Side-chain changes in an antibody Fv modelled against a bacterial YdeI/OmpD-associated family protein

An arginine on one of the target's helices stood out at this site, ringed by acidic side chains of the antibody. The target was a bacterial YdeI/OmpD-associated family protein, possibly a single domain of it. All structures and binding changes came from computer prediction, and none was measured in the laboratory.

Target: MPGNVKAALAKRELMETFRARPDYQQNDYLKWIALAVGPAAKDKRLQQMLEELETGGLFKGEPWTPPTPVTRATSKP

Starting design: VH: EVQLVESGGGLVQPGGSLRLSCAASGFTYTRFESHWVRQAPGKGLEWVAYIDTYEGSIDYADSVKGRFTISADTSKNTAYLQMNSLRAEDTAVYYCSRPAVGGDYPGGTEYWGQGTLVTVSS VL: DIQMTQSPSSLSASVGDRVTITCRASQAIDEYLAWYQQKPGKAPKLLIYAADILDSGVPSRFSGSGSGTDFTLTISSLQPEDFATYYCQSTYNKYTFGQGTKVEIK

This is the structural model for those sequences.
């Protein structure tokens, strides 16, 4: 995890919320931020992730709700 | 299954134009980002262009700025590379790639097409 | 523009060897470096992003380290399927690939 992403999650007290997301979302968020072209785009994606973690219901701008049971994702959202 | 298919490559004279397409299927999300990466015969990789449909950001390698235009049609899940004023040094296999987006399938988190050959020669 | 310099340009190794490839950026790029593997006639495959994060499905014998300007890809025990060309890539500003490192069978 890039140091600035880790620091931002800690500062907003969102690390546990991040870790509660499905593994694919954690990986996709980190990859989405890390591979953004340019520091400004990276920061914009970081801020969007933080807001989506705070409010819930979104993943990279798309509607998402957690599955009711904590199980393998065997069905699509 | 997730697939990326490039098309539009071929033989063209210097100064000519080609339009490459990268059609995606099997993706479950409507937003995406797409890159074009090229590889001249026997040479290394060169990043060419980028578009995302999240922020609408676009960028190009200096070697193609002003000659190439990247675009996307999210309703068709397709990215395009319009190549104008082609030069011999643009001869390469052109790959499109995109990161996997949420839960599209288990395994790999980045997809690449098979590549399409562009040859610029007199 | 950021230039990426890989070392060595090629190497010969045997199955089971520990292989180390280095990448140096012309200016600081924080942790924003990716590693790719490419076999002849195939598209590149992402191995590592953000300097040390393995992409999904990548074997644990691959590891990455570094920040700033100096980065390393390590294969702890080379397997027959690991003979390929490896590229580093800055993802800080514009993407910039290194020139590649060819890993050949000894």

Antibody residues are marked HC (heavy chain) or LC (light chain), and unmarked residues belong to the target. Numbering is sequential along each chain.

At the start, HC Glu33, HC Asp52 and HC Glu55 formed salt bridges with that arginine, Arg45. The light chain covered Pro2, Asn4 and much of the stretch from Asn27 to Lys42. Each variant was made from, and compared with, the working design, meaning the best one up to that point.

HC Thr30, in CDR-H1, had no lasting contact with the target and was changed to Val. Predicted affinity stayed about level. Valine made no stable contact either, so the threonine hydroxyl seemed dispensable here.

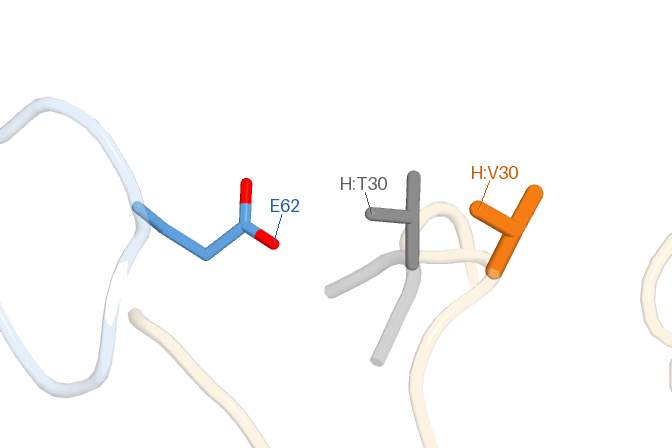
HC Thr30 to Val near Glu62, with the old side chain gray, the new one orange and target residues blue. Dashes in these pictures mark polar contacts in a single prediction; a bond that most other predictions lack is treated as absent in the text.

LC Thr91 to Val altered a CDR-L3 residue that lay against Leu35, hydrogen-bonded to the Ala34 backbone and used its own backbone to bond to Lys42. The variant was predicted to bind worse. Valine kept the Leu35 and Lys42 contacts but lost the bond to Ala34. Since the two side chains are similar in shape, the missing hydroxyl was the likely cause.

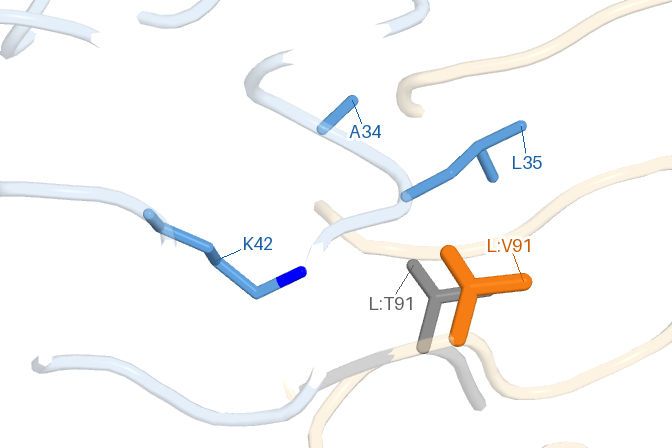
LC Thr91 to Val, with Ala34, Leu35 and Lys42.

HC Thr30 to Ser was combined with LC Tyr32 to Glu. The threonine had no regular partner, whereas the CDR-L1 tyrosine rested against Pro2, Ala34 and Lys42 and hydrogen-bonded to Asn4. Predicted affinity fell sharply, and the antibody could not be placed reliably. Replacing a broad aromatic ring with a charged group was the more plausible cause, although neither change was tested alone.

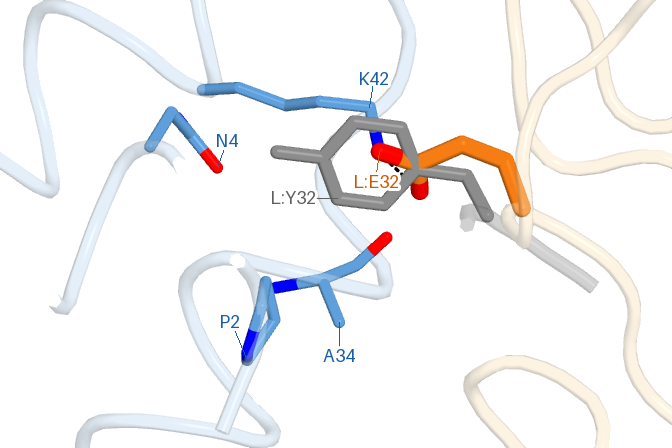
LC Tyr32 to Glu, with Pro2, Asn4, Ala34 and Lys42.

HC Glu110 to Gln and LC Asp55 to Tyr both removed acids near Lys31. The glutamate only grazed this lysine, while the CDR-L2 aspartate formed a salt bridge with it. The predicted effect was strongly negative, leaving the binding geometry uncertain. Lys31 may need a negative partner, but the two changes could not be separated.

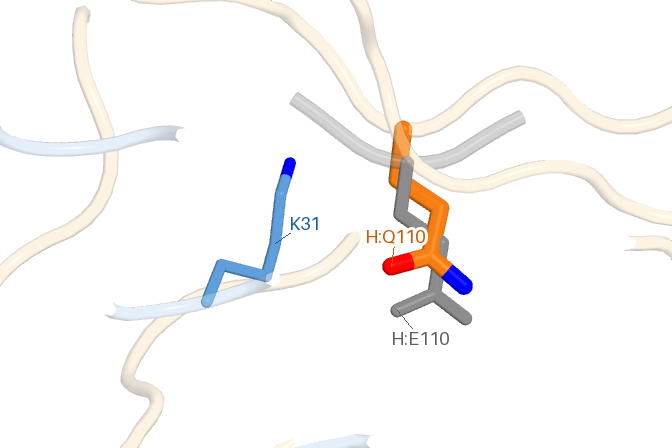
HC Glu110 to Gln, with Lys31.

LC Tyr32 to Gly removed the ring lying among Pro2, Asn4, Ala34 and Lys42, and was paired with LC Asp52 to Ser, at a residue that brushed Met1. This variant ranked far lower and gave no dependable model of the complex. Glycine could supply none of the tyrosine's side-chain contacts, which again suggested that the ring mattered, though the serine may have contributed.

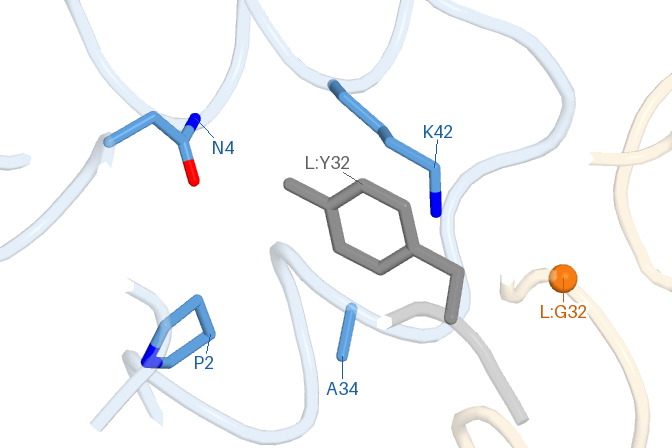
LC Tyr32 to Gly, with Pro2, Asn4, Ala34 and Lys42.

HC Thr30 to Leu put a larger side chain at the CDR-H1 position that had no settled partner. The predicted effect was neutral. Leucine did not engage the target either, and a new contact elsewhere, between HC Val101 and Lys60, brought no evident benefit.

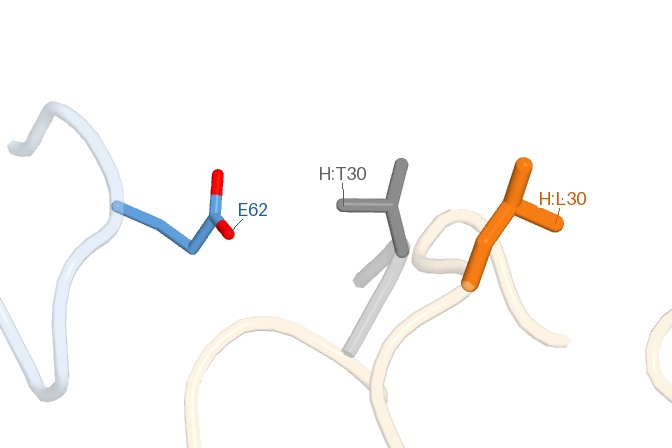
HC Thr30 to Leu, near Glu62.

In CDR-H3, HC Gly103 to Ile was made with HC Thr109 to Asn. The glycine had skimmed Tyr24, and the threonine had hydrogen-bonded to Lys31 through both backbone and side chain. The result was expected to be a much weaker binder, with no trustworthy placement on the target. Isoleucine might have crowded the loop, or asparagine might have disturbed the bonds to Lys31.

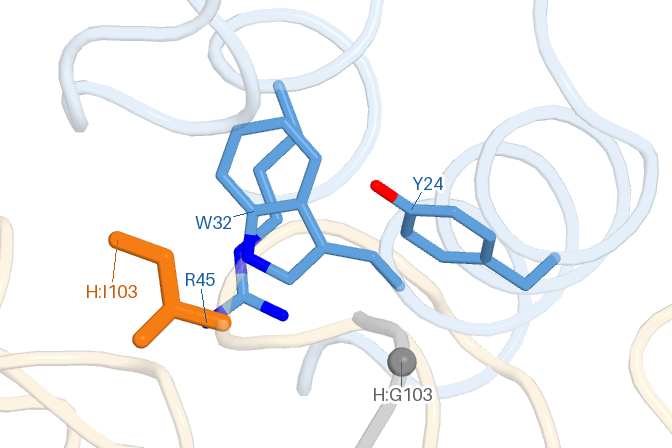
HC Gly103 to Ile, laid onto the earlier design's pose, with Tyr24, Trp32 and Arg45.

HC Thr109 to Leu, made alone, replaced that hydrogen-bonding partner of Lys31 with a bulkier, nonpolar residue. It was predicted to bind far worse, and its contacts could not be assigned with confidence. Loss of the hydroxyl, a poor fit, or both could have been responsible.

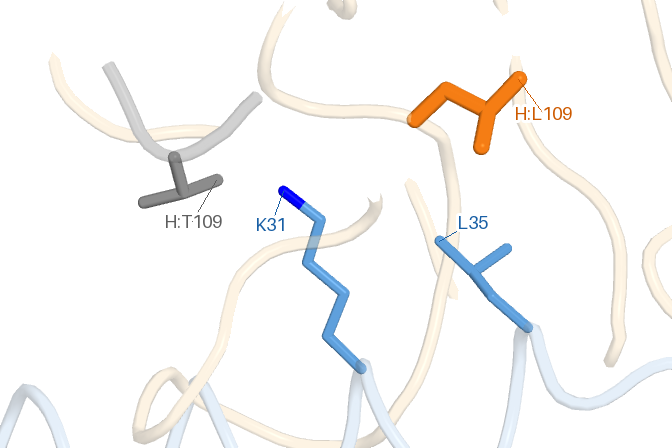
HC Thr109 to Leu, laid onto the earlier design's pose, with Lys31 and Leu35.

LC Asn93, in CDR-L3, lay at the fringe of Val37, Gly38 and Pro39 and was changed to Ser. The variant ranked about the same. Serine still grazed Val37 and Gly38 but no longer reached Pro39, suggesting that the amide had added little.

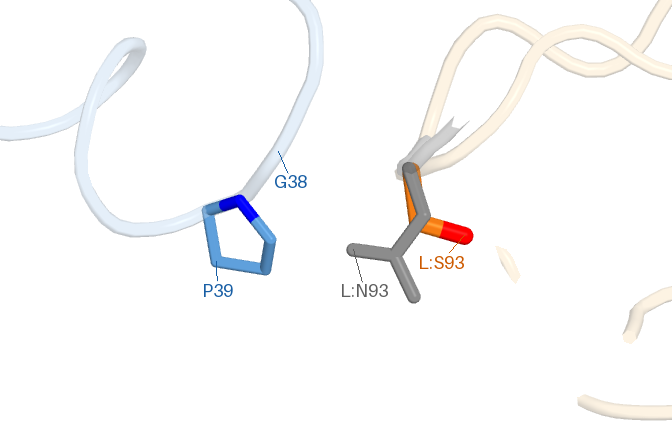
LC Asn93 to Ser, with Gly38 and Pro39.

HC Thr109 to Ser kept a hydroxyl at the position bonded to Lys31 and removed only a methyl group. Predicted affinity dropped steeply, and the model found no convincing arrangement. A hydroxyl was therefore not enough. Together with the leucine and asparagine variants, this suggested that threonine's small, branched shape helped position the loop or its hydroxyl.

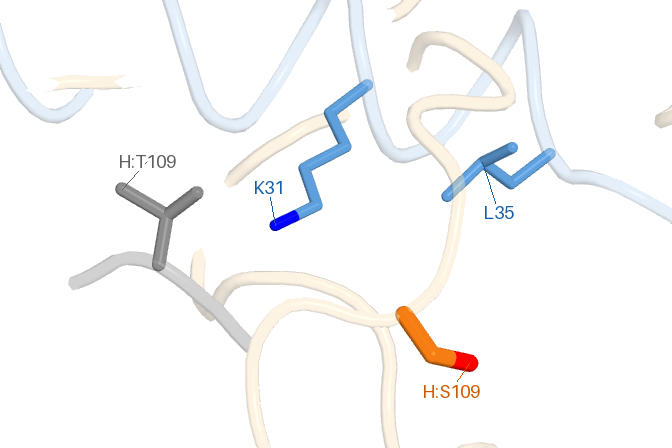
HC Thr109 to Ser, laid onto the earlier design's pose, with Lys31 and Leu35.

LC Asn93 to Asp introduced a negative charge where the amide had lightly touched Val37, Gly38 and Pro39. Predicted affinity rose, and this variant became the working design. Aspartate made the same faint contacts, so these did not explain the gain. Longer-range attraction to basic residues such as Lys42 was possible, and would fit the lack of effect with uncharged serine.

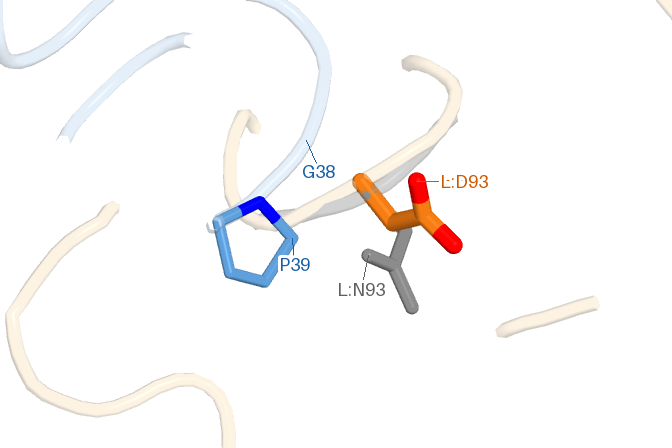
LC Asn93 to Asp, with Gly38 and Pro39.

The neighboring LC Lys94, in marginal contact with Val37, was changed to Leu. The variant was expected to be a weaker binder. Leucine touched Val37 just as lightly, leaving the loss unexplained by contacts. Removing positive charge was evidently not helpful everywhere on this loop.

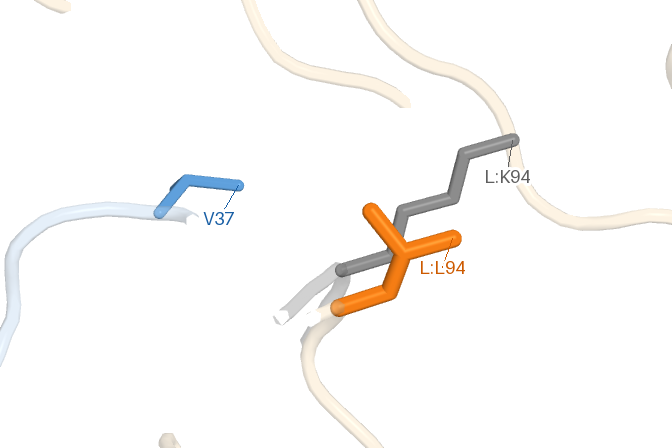
LC Lys94 to Leu, with Val37.

HC Asp59 to Trp altered a CDR-H2 residue that scarcely reached Val37. The variant was predicted to bind better and was carried forward. Tryptophan lay against Val37 and Gly38, and its large ring probably covered this nonpolar loop better than a short acid could. Elsewhere, LC Glu31 gained a hydrogen bond to the Gly3 backbone. The bond from HC Tyr50 to Arg45 was lost, as was the packing of HC Tyr29 on Glu62 and of LC Tyr92 on Pro39.

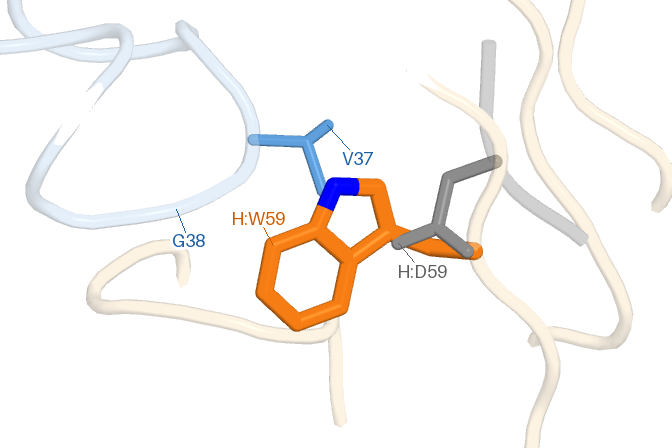
HC Asp59 to Trp, with Val37 and Gly38.

LC Tyr92 to Trp and LC Tyr95 to Pro were made together in CDR-L3. The former tyrosine by then only skirted Gly38, Pro39 and Lys42, while the latter leaned on Val37 and hydrogen-bonded to the Leu35 backbone. The predicted effect was positive, and both changes entered the working design. Tryptophan merely brushed Lys42, and proline kept the Val37 contact without the hydrogen bond. In CDR-L1, LC Asp30 now met Pro2 and bonded to the backbones of Gly3 and Asn4, while LC Glu31 lost its bond to Gly3. The light chain may have settled more favorably, but neither change could be credited individually.

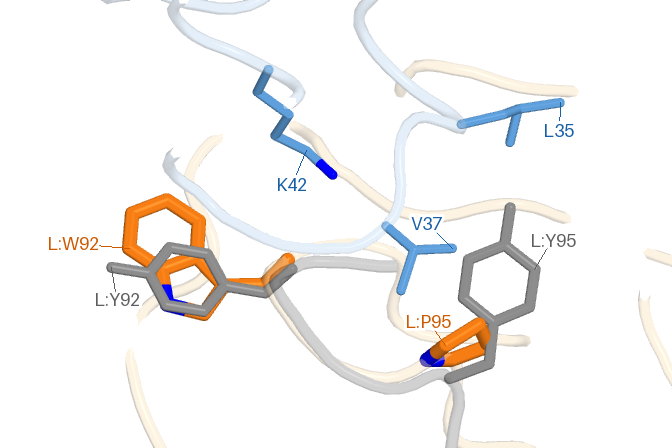
LC Tyr95 to Pro and LC Tyr92 to Trp, with Leu35, Val37 and Lys42.

HC Trp59 to Asp and LC Pro95 to Arg replaced a residue covering Val37 and Gly38 and another resting on Val37. The variant ranked much lower. Aspartate hardly reached Val37, and arginine instead lay against Leu35 and bonded to its backbone. LC Asp30 lost its bond to Asn4. HC Tyr29 met Glu62 again, LC Trp92 reached Pro39, and HC Arg31 was no longer close to the like-charged Arg45, but these shifts did not compensate. Uncovering Val37 was a likely cause, consistent with the earlier gain from tryptophan, though the arginine's share was unknown.

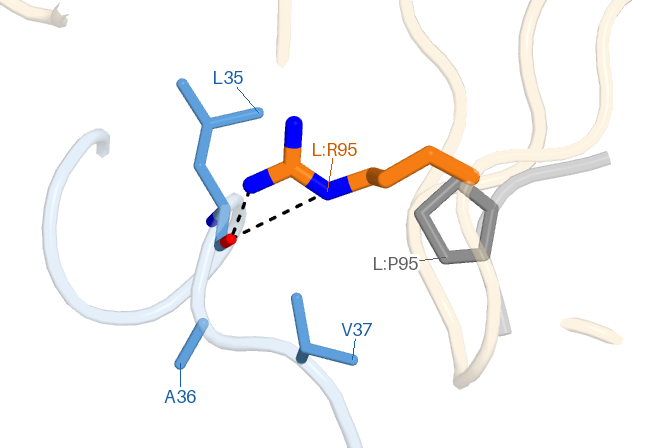
LC Pro95 to Arg, with Leu35, Ala36 and Val37.

LC Asp55 to Glu lengthened the acid paired with Lys31. The variant was predicted to bind about equally well and was not adopted. Glutamate retained the salt bridge, suggesting that charge mattered more than exact reach.

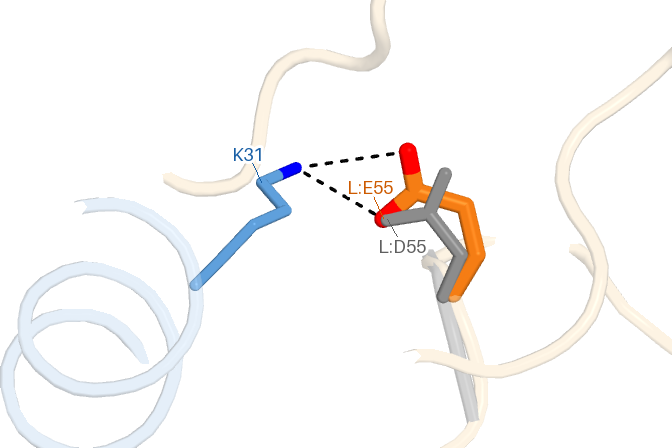
LC Asp55 to Glu, with Lys31.

HC Gly107, a CDR-H3 residue in slight contact with Tyr24 and Asp28, was changed to Glu. Predicted affinity was essentially unchanged. Glutamate found no lasting partner and may have faced solvent, away from the acidic Asp28.

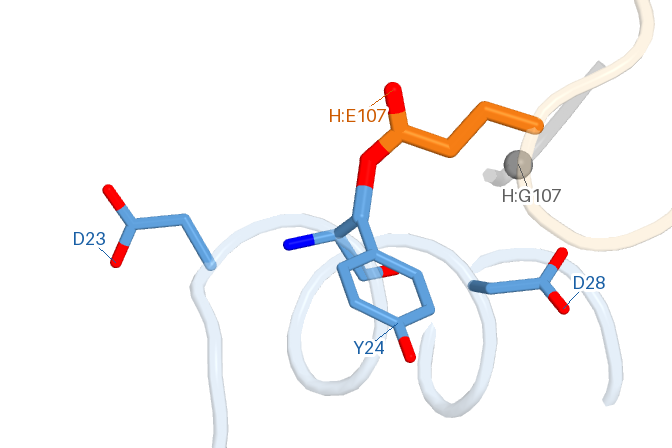
HC Gly107 to Glu, with Asp23, Tyr24 and Asp28.

HC Pro106 to Leu replaced the adjacent residue, whose ring sat against Tyr24. The variant ranked level with the working design, which was retained. Leucine made no persistent contact, so the packing against Tyr24 appeared to contribute little.

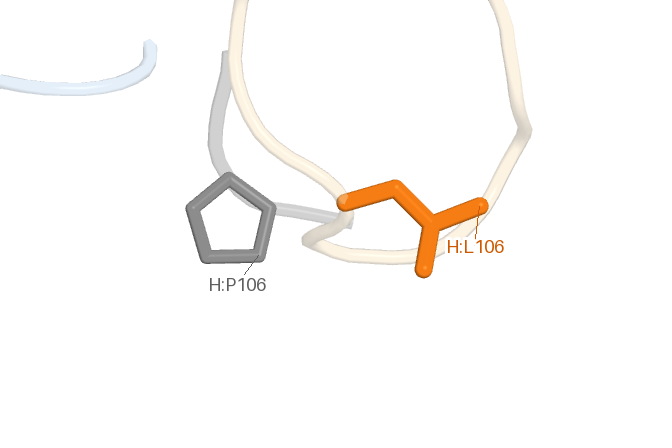
HC Pro106 to Leu, with the old binder laid onto the new pose and no target residue close enough to be drawn.

The best design carried HC Asp59 to Trp, LC Tyr92 to Trp, LC Asn93 to Asp and LC Tyr95 to Pro. It was predicted to bind far better than the starting design, and its interface was modelled with confidence.

Final design: VH: EVQLVESGGGLVQPGGSLRLSCAASGFTYTRFESHWVRQAPGKGLEWVAYIDTYEGSIWYADSVKGRFTISADTSKNTAYLQMNSLRAEDTAVYYCSRPAVGGDYPGGTEYWGQGTLVTVSS VL: DIQMTQSPSSLSASVGDRVTITCRASQAIDEYLAWYQQKPGKAPKLLIYAADILDSGVPSRFSGSGSGTDFTLTISSLQPEDFATYYCQSTWDKPTFGQGTKVEIK

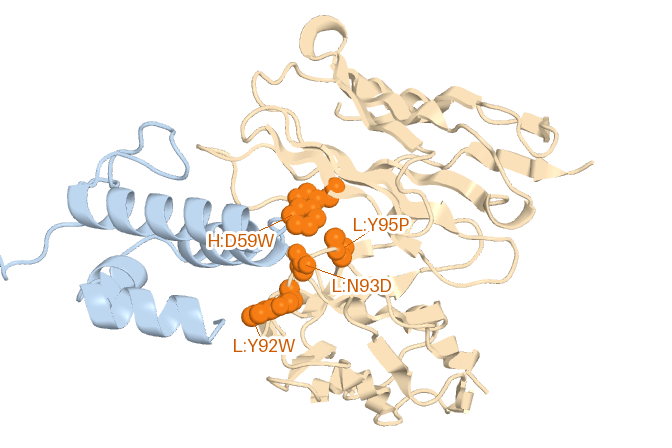
The whole final complex, with the target pale blue, the binder pale orange and side chains that differ from the start as orange spheres.

Overall, the predictions favored nonpolar cover for Val37 and Gly38, supplied by HC Trp59, with HC Tyr50 and LC Pro95 also against Val37. They favored a hydroxyl at LC Thr91 for the Ala34 backbone, an acid at LC position 93 and, on evidence from paired changes, an aromatic ring at LC Tyr32. Lys31 accepted either aspartate or glutamate at LC position 55. HC position 109 called specifically for threonine, although in the final model the loop's bond to Lys31 came from the HC Gly108 backbone. Arg45 kept its acidic partners, HC Glu33, HC Asp52 and HC Glu55, which were never varied.

Changes at HC positions 30, 106 and 107 offered no predicted gain. The predictions argued against replacing LC Thr91 or HC Thr109 even with close analogues, putting leucine at LC position 94, removing the LC Tyr32 ring, neutralizing the acids around Lys31, or leaving Val37 uncovered.